Biochemist: The target is a 2,4'-dihydroxyacetophenone dioxygenase family protein from Streptomyces.

Target sequence: MTETTTLDRYFEHNAKLQDIAIHTAKQEWKPFCPGITFKLLRVSAETGAWTVLFHAEAGSGFDRHLHIGAAEYYMVSGRMDIRGGDSGGGFTAVAGDYGYEANSMLHDWTNFPDETVFFFVCQGPLGFLDENEKITAILDWEGVQAMYDKPAEVAASA

Starting minibinder: RRRSRIFRLFDPERGERLRRRHERIVARRARGEDPEEVEEEAAELALEFFEAVMEENPGLTESQALSLAQALFRGLIPPRKFMALLEVIRERRR

Co-folded model of the target and the binder:
């Protein structure tokens, strides 16, 4: 019973699907993790997808994560290093680069040597792992929406 | 095996059984075997997967379990059929 509200929101969301357009310059950057903020562009309860712009401070990064949903990115500015896990030697993306991060891909870390902005769409959740590759947390479309909706305590990092 | 990590959400024996069934469905789909039968088998496995996630992972919400199932079965079950699964789950009243 504790999750009746979640399912109701799922069906309400899908009943209201429509085209959208966003002036991203007018959106706030909201906290995602240390040194990284985001602008929420869209979530899809129907498909589980979530689409954001990320801003990363120089020297920031993402910890080990599993792409339960495949992802795509387009680099607006800066530099992103993706290393370890299934990527082995990894990849470095700069402005203008596109990348596809395959379903079930595990990355040990992602680093931003420079201040970076990139477009990102994930076709499902991210899983966060411990050292034994056990999933300890899940970030899905609902979680991303909730992070963006947090009140203005919030804008402290903007 | 990259896909095997999601099945670590389960007891190892159940996780391996679910993984093998999923692998077989993917292989049958790739070979172009009876698409209606493969699709139905995928839908049945998706429901079983959802229930197993909820049973073995009380810290996860229904939304998170649904998101996991959507991601794992993407391309194996049409969106309309996945929506039908959601209605079955909703009607159960938990």
């Amino acid at each position: 019973m504790t999750e009746t509200t979640t399912l109701d929101r799922y069906f309400e969301h899908n009943a209201k699907l429509q085209d959208i357009a966003i002036h991203t310059a007018k959106q706030e950057w909201k906290p995602f993790c240390p040194g990284i903020t985001f602008k929420l562009l869209r979530v899809s309860a129907e498909t589980g997808a979530w689409t954001v712009l990320f801003h990363a401070e120089a020297g920031s990064g993402f910890d080990r994560h599993l792409h339960i949903g495949a992802a795509e990115y387009y680099m607006v500015s800066g530099r992103m290093d993706i290393r370890g896990g299934d990527s082995g030697g990894g990849f470095t993306a700069v402005a203008g680069d596109y990348g596809y991060e395959a379903n079930s891909m595990l990355h040990d870390w992602t680093n931003f040597p420079d201040e970076t902005v990139f477009f990102f769409v994930c076709q499902g959740p991210l899983g966060f792992l411990d050292e034994n590759e056990k999933i300890t947390a899940i970030l899905d479309w609902e979680g991303v929406q909730a992070m963006y909706d947090k009140p203005a305590e919030v804008a402290a990092s903007a | 095996r990259r896909r095997s990590r999601i099945f670590r959400l389960f007891d190892p024996e159940r996780g391996e059984r679910l993984r093998r069934r999923h692998e077989r469905i993917v292989a049958r789909r790739a070979r172009g075997e009876d698409p209606e039968e493969v699709e139905e088998e995928a839908a049945e496995l998706a429901l079983e997967f959802f229930e197993a996630v909820m049973e073995e992972n009380p810290g996860l919400t229904e939304s998170q379990a649904l998101s996991l199932a959507q991601a794992l079965f993407r391309g194996l079950i049409p969106p309309r059929k996945f929506m039908a699964l959601l209605e079955v789950i909703r009607e159960r009243r938990r």

Structural biologist: Every structure and outcome here is computed, and none has been confirmed by experiment.

Biochemist: What happens to the binder with lysine in place of Ser67 and tryptophan in place of Leu86?

Structural biologist: Predicted affinity falls. In the starting design, our template, Ser67 hydrogen-bonds to the target's Asp140 and rests against Pro125, while Leu86 lies on the target's Tyr10. The variant has no reliable placement. Both replacements are bigger, so crowding is plausible, but neither can be singled out.

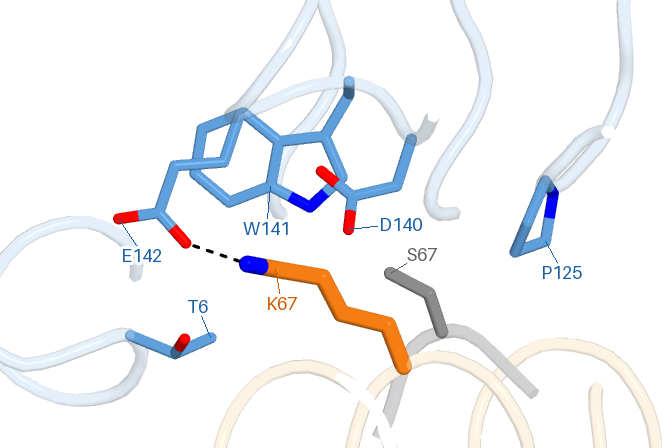
Lysine in place of Ser67 near the target's Pro125 and Asp140, with the old side chain gray, the new one orange and target residues blue. Each close-up shows one of several predicted models, with close polar atoms joined by dashes; the text goes by what most predictions agree on, which may be fewer bonds.

Biochemist: And tyrosine in place of Gln64, with aspartate in place of Glu87?

Structural biologist: That gives a predicted loss. Gln64 touches the target's Ile138 and hydrogen-bonds to its backbone, and Glu87 leans on the target's Phe11. A rigid ring and a shorter acid may not reproduce those fits, but the new complex is too uncertain to tell.

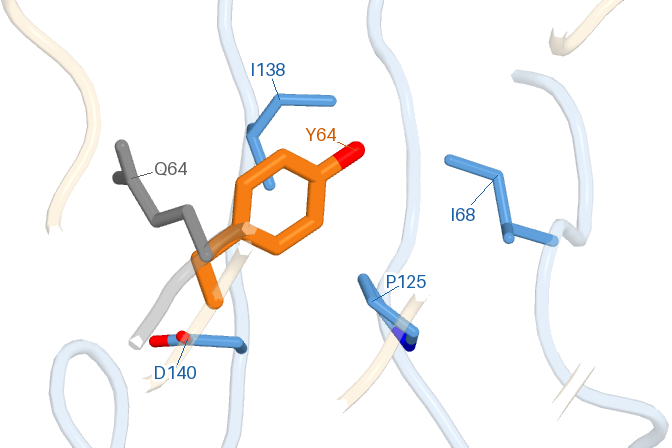
Tyrosine in place of Gln64, with the target's Ile68, Pro125, Ile138 and Asp140.

Biochemist: How about alanine in place of both Leu66 and Met83?

Structural biologist: The pair is computed to be favorable and becomes the template. Position 66 only grazes the target's Leu7 either way, and Ala83 gives up most of methionine's contact with the target's Tyr10 and Phe11. The binder's Glu62, Ser63 and Gln70 gain contacts with the target's Leu7, Thr6 and Gly48 respectively, though Ser63 loses its bond to Asp140. Less bulk may let the helices settle differently.

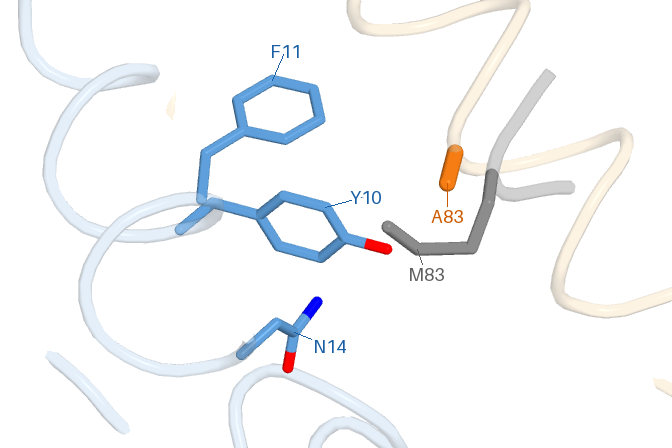
Alanine in place of Met83, beside the target's Tyr10, Phe11 and Asn14.

Biochemist: What about histidine in place of Gln70 and valine in place of Ala71?

Structural biologist: Together they are predicted to be harmful. Gln70 hydrogen-bonds to the target backbone at Ala45, Glu46 and Gly48, whereas histidine bonds only at Thr47. Valine touches the target's Ile68, as alanine does. The thinner network is a likely cause, though valine may contribute.

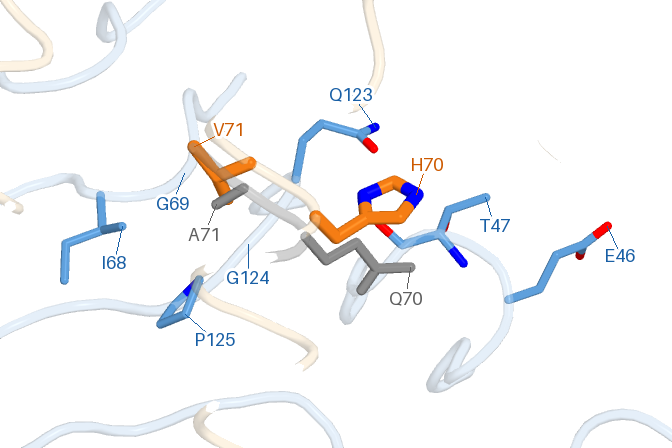
Histidine in place of Gln70 and valine in place of Ala71, near the target's Glu46, Thr47, Ile68 and Gln123.

Biochemist: Does tyrosine in place of Glu87 change anything?

Structural biologist: It is predicted to be harmless, with no clear gain, so the template keeps glutamate. Both side chains lie against the target's Phe11, which suggests this contact needs neither a charge nor a ring.

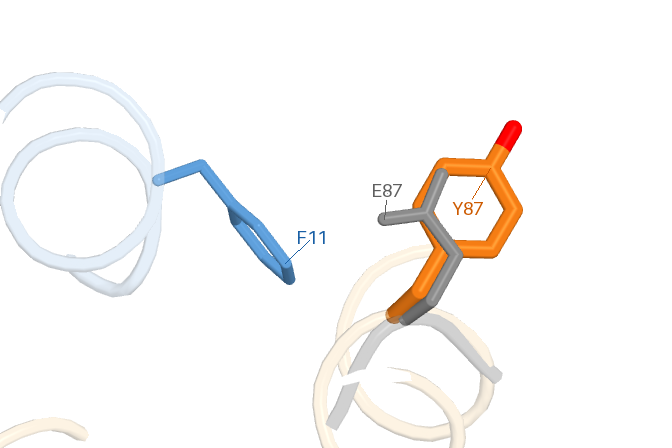
Tyrosine in place of Glu87, beside the target's Phe11.

Biochemist: Suppose we put lysine in place of Leu9 and leucine in place of Ala66?

Structural biologist: Predicted affinity falls sharply. Leu9 makes a hydrophobic contact with the target's Ile135, Ala66 hardly reaches the target, and the variant cannot be placed with confidence. The starting design accommodates leucine at 66, so I mainly suspect the charge brought against Ile135.

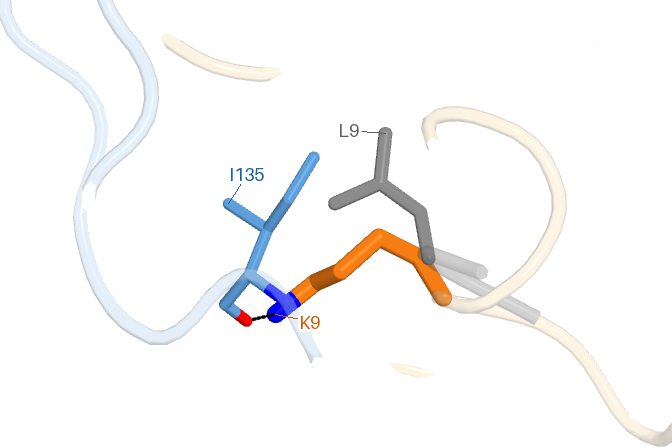
Lysine in place of Leu9, beside the target's Ile135.

Biochemist: What does isoleucine in place of Phe7 do?

Structural biologist: It brings a predicted gain and is carried forward. Phe7 has no consistent target contact, and isoleucine only brushes the target's Lys134, so the effect looks indirect. The binder's N-terminus rearranges: Arg2 and Arg3 form backbone bonds with the target's Asn103 and Ser104, while Arg2 and Arg5 leave its Asp86.

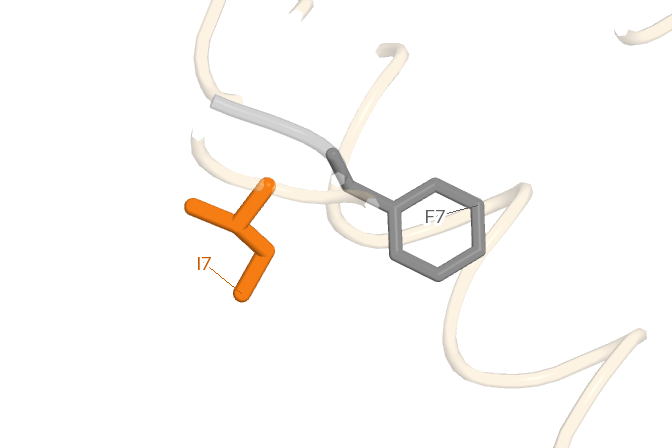
Isoleucine in place of Phe7, with no target residue close enough to draw.

Biochemist: And arginine in place of Asn57?

Structural biologist: Predicted affinity rises, and this swap joins the template. Asparagine scarcely meets the target's Ile135, but arginine hydrogen-bonds to its backbone, presumably thanks to its longer reach. The binder's Ile7 also gains a backbone bond with the target's Lys134, and Arg8 settles against the target's Leu66 and Leu129, although Arg3 loses its bond to Ser104.

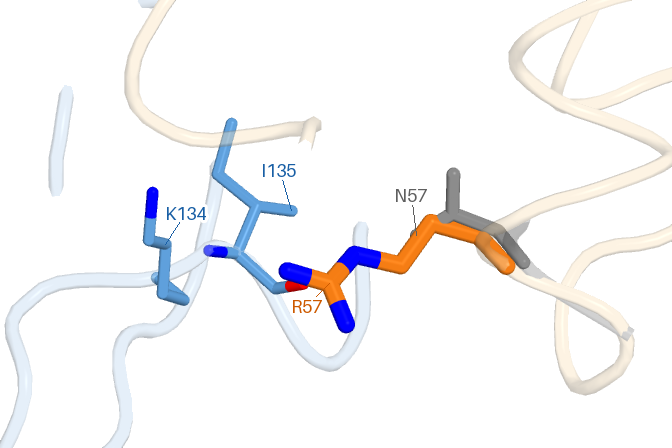
Arginine in place of Asn57, near the target's Lys134 and Ile135.

Biochemist: How does the design fare with threonine in place of both Leu9 and Ser67?

Structural biologist: There is a large predicted loss, and no dependable binding arrangement emerges. Threonine offers less hydrophobic surface than Leu9 for the target's Ile135, and it adds a methyl group where Ser67 bonds to the target's Asp140. Either could be responsible.

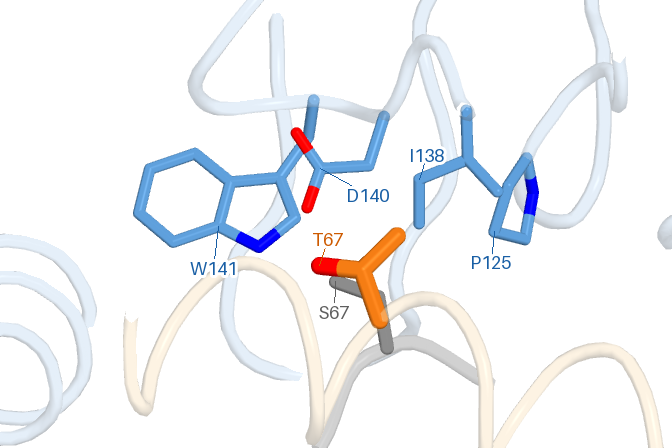
Threonine in place of Ser67, laid onto the earlier design's pose near the target's Pro125, Ile138, Asp140 and Trp141.

Biochemist: What if asparagine goes in place of both Gln70 and Ala83?

Structural biologist: That is computed to be unfavorable. Asn70, one carbon shorter than glutamine, keeps only the backbone bond to the target's Glu46. Asn83 hydrogen-bonds to the target's Tyr10, which alanine simply rests on, and the binder's Ala71 leaves the target's Ile68. As with histidine, the loss may reflect a broken network at 70.

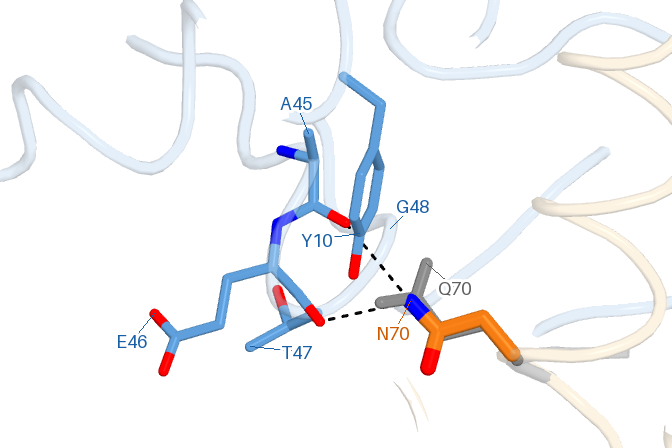
Asparagine in place of Gln70, with the target's Tyr10 and Ala45 through Gly48.

Biochemist: What about alanine in place of Arg5?

Structural biologist: Predicted affinity falls. In the current template, Arg5 lies against the target's Ile68, Asn103 and Ser104, hydrogen-bonding to Ser104 and the Ile68 backbone. Alanine retains only a touch on Ile68. With no other swap involved, this suggests that arginine's length and polar tip matter.

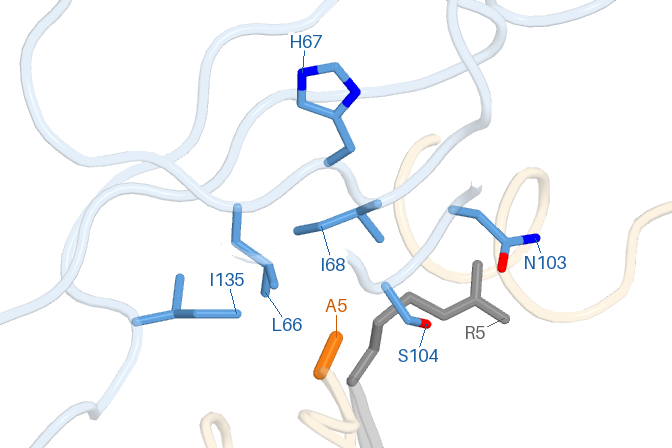
Alanine in place of Arg5, near the target's Ile68, Asn103 and Ser104.

Biochemist: And lysine in place of Arg8?

Structural biologist: The swap is predicted to be harmful. Lysine preserves the salt bridge to the target's Glu133 and the backbone bonds to Glu133 and Ile135, but loses arginine's packing against the target's Leu66 and Leu129. Charge alone seems insufficient, perhaps because the flat guanidinium group also covers hydrophobic surface.

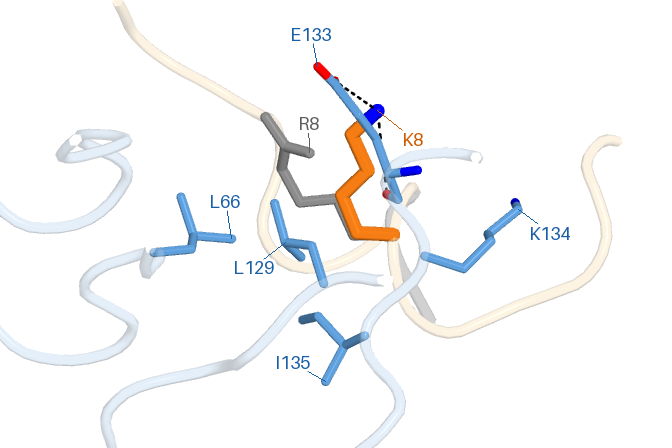
Lysine in place of Arg8, among the target's Leu66, Leu129, Glu133 and Ile135.

Biochemist: How about histidine in place of Arg5, with tyrosine in place of Arg74?

Structural biologist: Predicted affinity falls steeply. His5 still meets the target's Ile68 but makes neither of arginine's hydrogen bonds. Arg74 bonds to the target backbone at Thr47 and Gln123, whereas tyrosine finds no lasting contact. Two polar anchors go at once, so their shares are unclear.

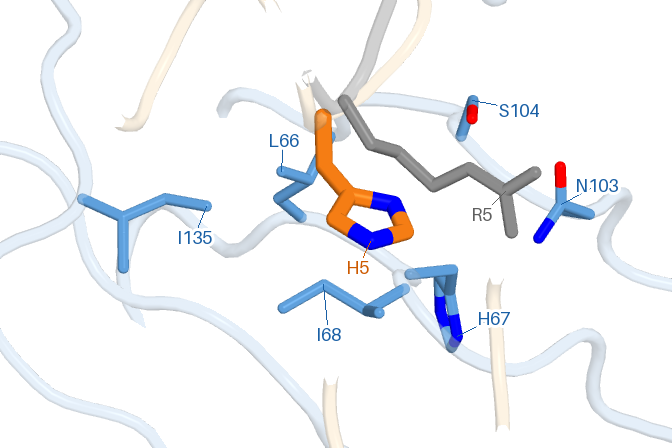
Histidine in place of Arg5, near the target's Ile68, Asn103 and Ser104.

Biochemist: What comes of alanine in place of Leu86?

Structural biologist: A large predicted loss. Leucine sits against the rings of the target's Tyr10 and Phe11, and alanine holds neither. The binder's Arg57, Ala71 and Arg90 also lose contacts, so this hydrophobic patch probably steadies the wider interface.

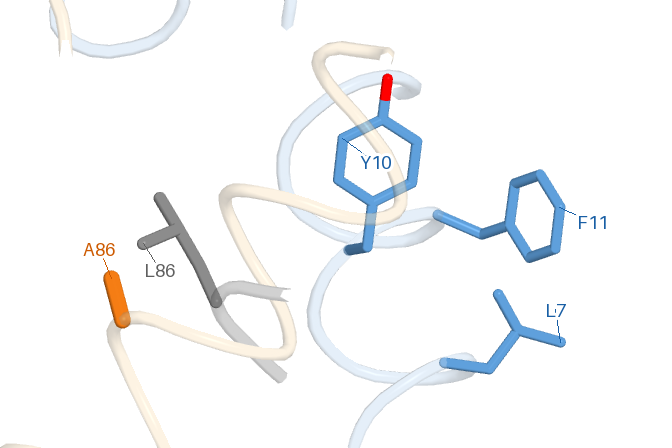
Alanine in place of Leu86, near the target's Leu7, Tyr10 and Phe11.

Biochemist: And tryptophan in place of Arg5, with isoleucine in place of Leu68?

Structural biologist: The combination is computed to be strongly unfavorable. Tryptophan covers the target's Leu66, Ile68 and Ser104 but lacks arginine's hydrogen bonds. The binder's Leu68 spans the target's Ile68 and Ile138, while isoleucine, branching closer to the backbone, reaches only Ile138. Both changes may cost something.

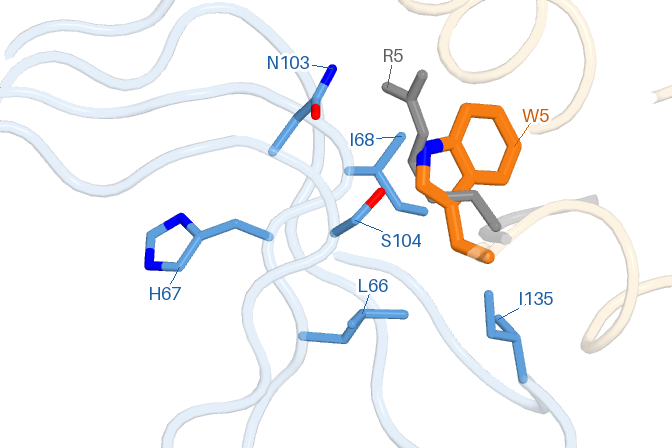
Tryptophan in place of Arg5, near the target's Leu66, Ile68 and Ser104.

Biochemist: What about phenylalanine in place of Leu60?

Structural biologist: It is predicted to be very harmful. Leucine only skims the target's Thr136, Ala137 and Ile138, and phenylalanine presses on all three. Meanwhile, the binder's Arg2 loses its bonds to the target's Asn103, and Arg3 its salt bridge to Glu133. The ring might shift the binder, but the local contacts don't explain the outcome.

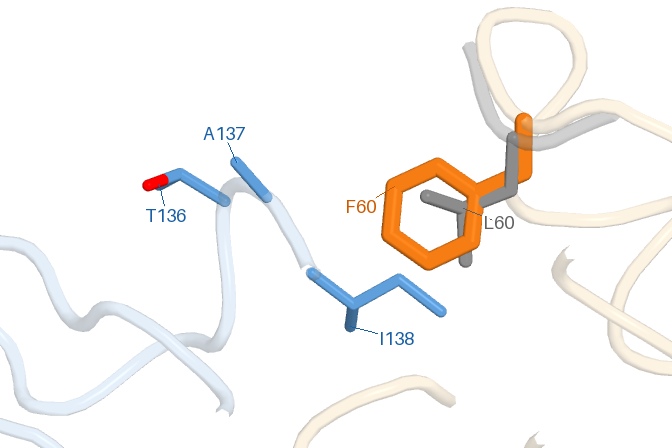
Phenylalanine in place of Leu60, beside the target's Thr136, Ala137 and Ile138.

Biochemist: Suppose there is lysine in place of Arg5 and leucine in place of Phe10?

Structural biologist: Predicted affinity falls a long way. Lysine keeps the bond to the target's Ile68 backbone but loses Asn103 and Ser104. Position 10 retains its backbone bond to the target's Lys134. Since even alanine at 5 does less predicted damage, Phe10 may matter in a way these contacts don't reveal.

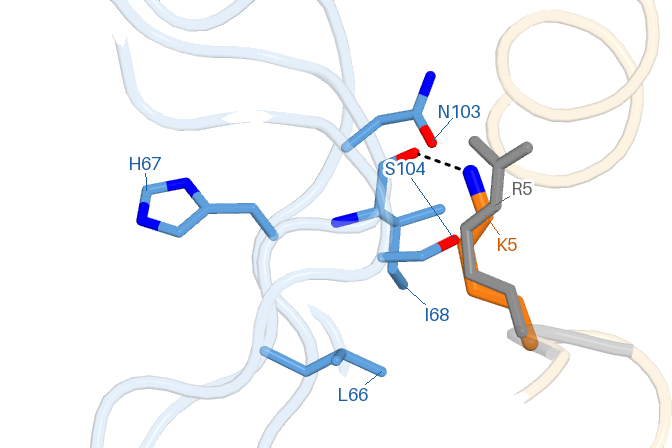
Lysine in place of Arg5, near the target's Ile68, Asn103 and Ser104.

Biochemist: And histidine in place of Arg2, with arginine in place of Ser63?

Structural biologist: They give a large predicted loss. Histidine gives up Arg2's hold on the target's Asn103, Ser104 and Met105. Arg63 forms salt bridges with the target's Asp140 and Glu142, but lacks serine's backbone bond to Thr6. The binder's Gln70, Ala71 and Leu86 lose contacts too, so the new charge pairs apparently cannot compensate.

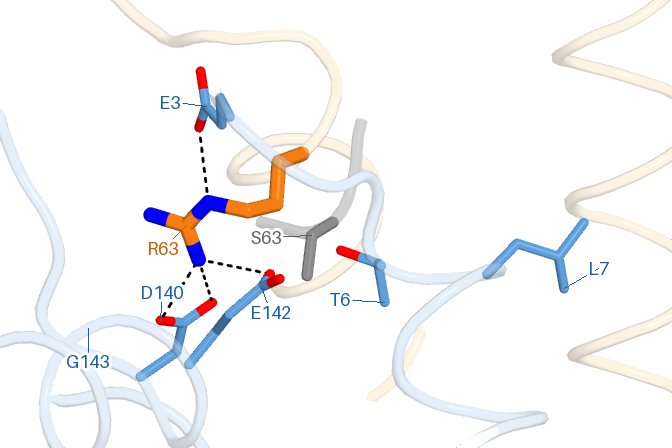
Arginine in place of Ser63, near the target's Thr6, Asp140 and Glu142.

Biochemist: Which design comes out best overall?

Structural biologist: The template carrying Ile7, Arg57, Ala66 and Ala83. It shows a large predicted gain over the start, and its interface is modelled with confidence.

Final sequence: RRRSRIIRLFDPERGERLRRRHERIVARRARGEDPEEVEEEAAELALEFFEAVMEERPGLTESQAASLAQALFRGLIPPRKFAALLEVIRERRR

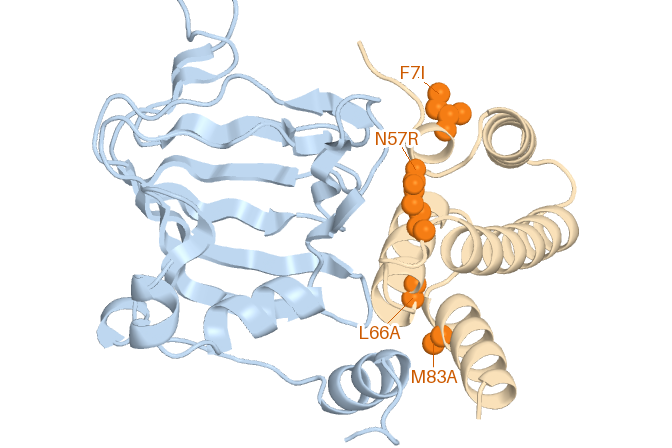
The whole final complex, with the target pale blue, the binder pale orange and the side chains that differ from the start as orange spheres.

Biochemist: So what does this target want from a binder?

Structural biologist: The predictions favor a few hydrophobic anchors among long hydrogen-bonding side chains. Single swaps support leucine at binder position 86 for the target's Tyr10 and Phe11, and arginine at 5 for its Ile68 and Ser104, at 8 for its Glu133 and nearby leucines, and at 57 for its Ile135 backbone. Isoleucine is preferred to phenylalanine at 7, while 87 tolerates glutamate or tyrosine.

Paired swaps suggest, less firmly, keeping the binder's Leu9 and Leu68 against the target's isoleucines, and Arg2, Gln70 and Arg74 for bonds to its backbone. They also favor Phe10 and Gln64, serines at 63 and 67 beside the target's Glu142 and Asp140, and alanines at 66 and 83.

The predictions argue against shrinking Leu86, putting a ring at 60, or treating lysine as equivalent to arginine. Extra packing or salt bridges are not expected to help when they come at the expense of the existing hydrogen bonds.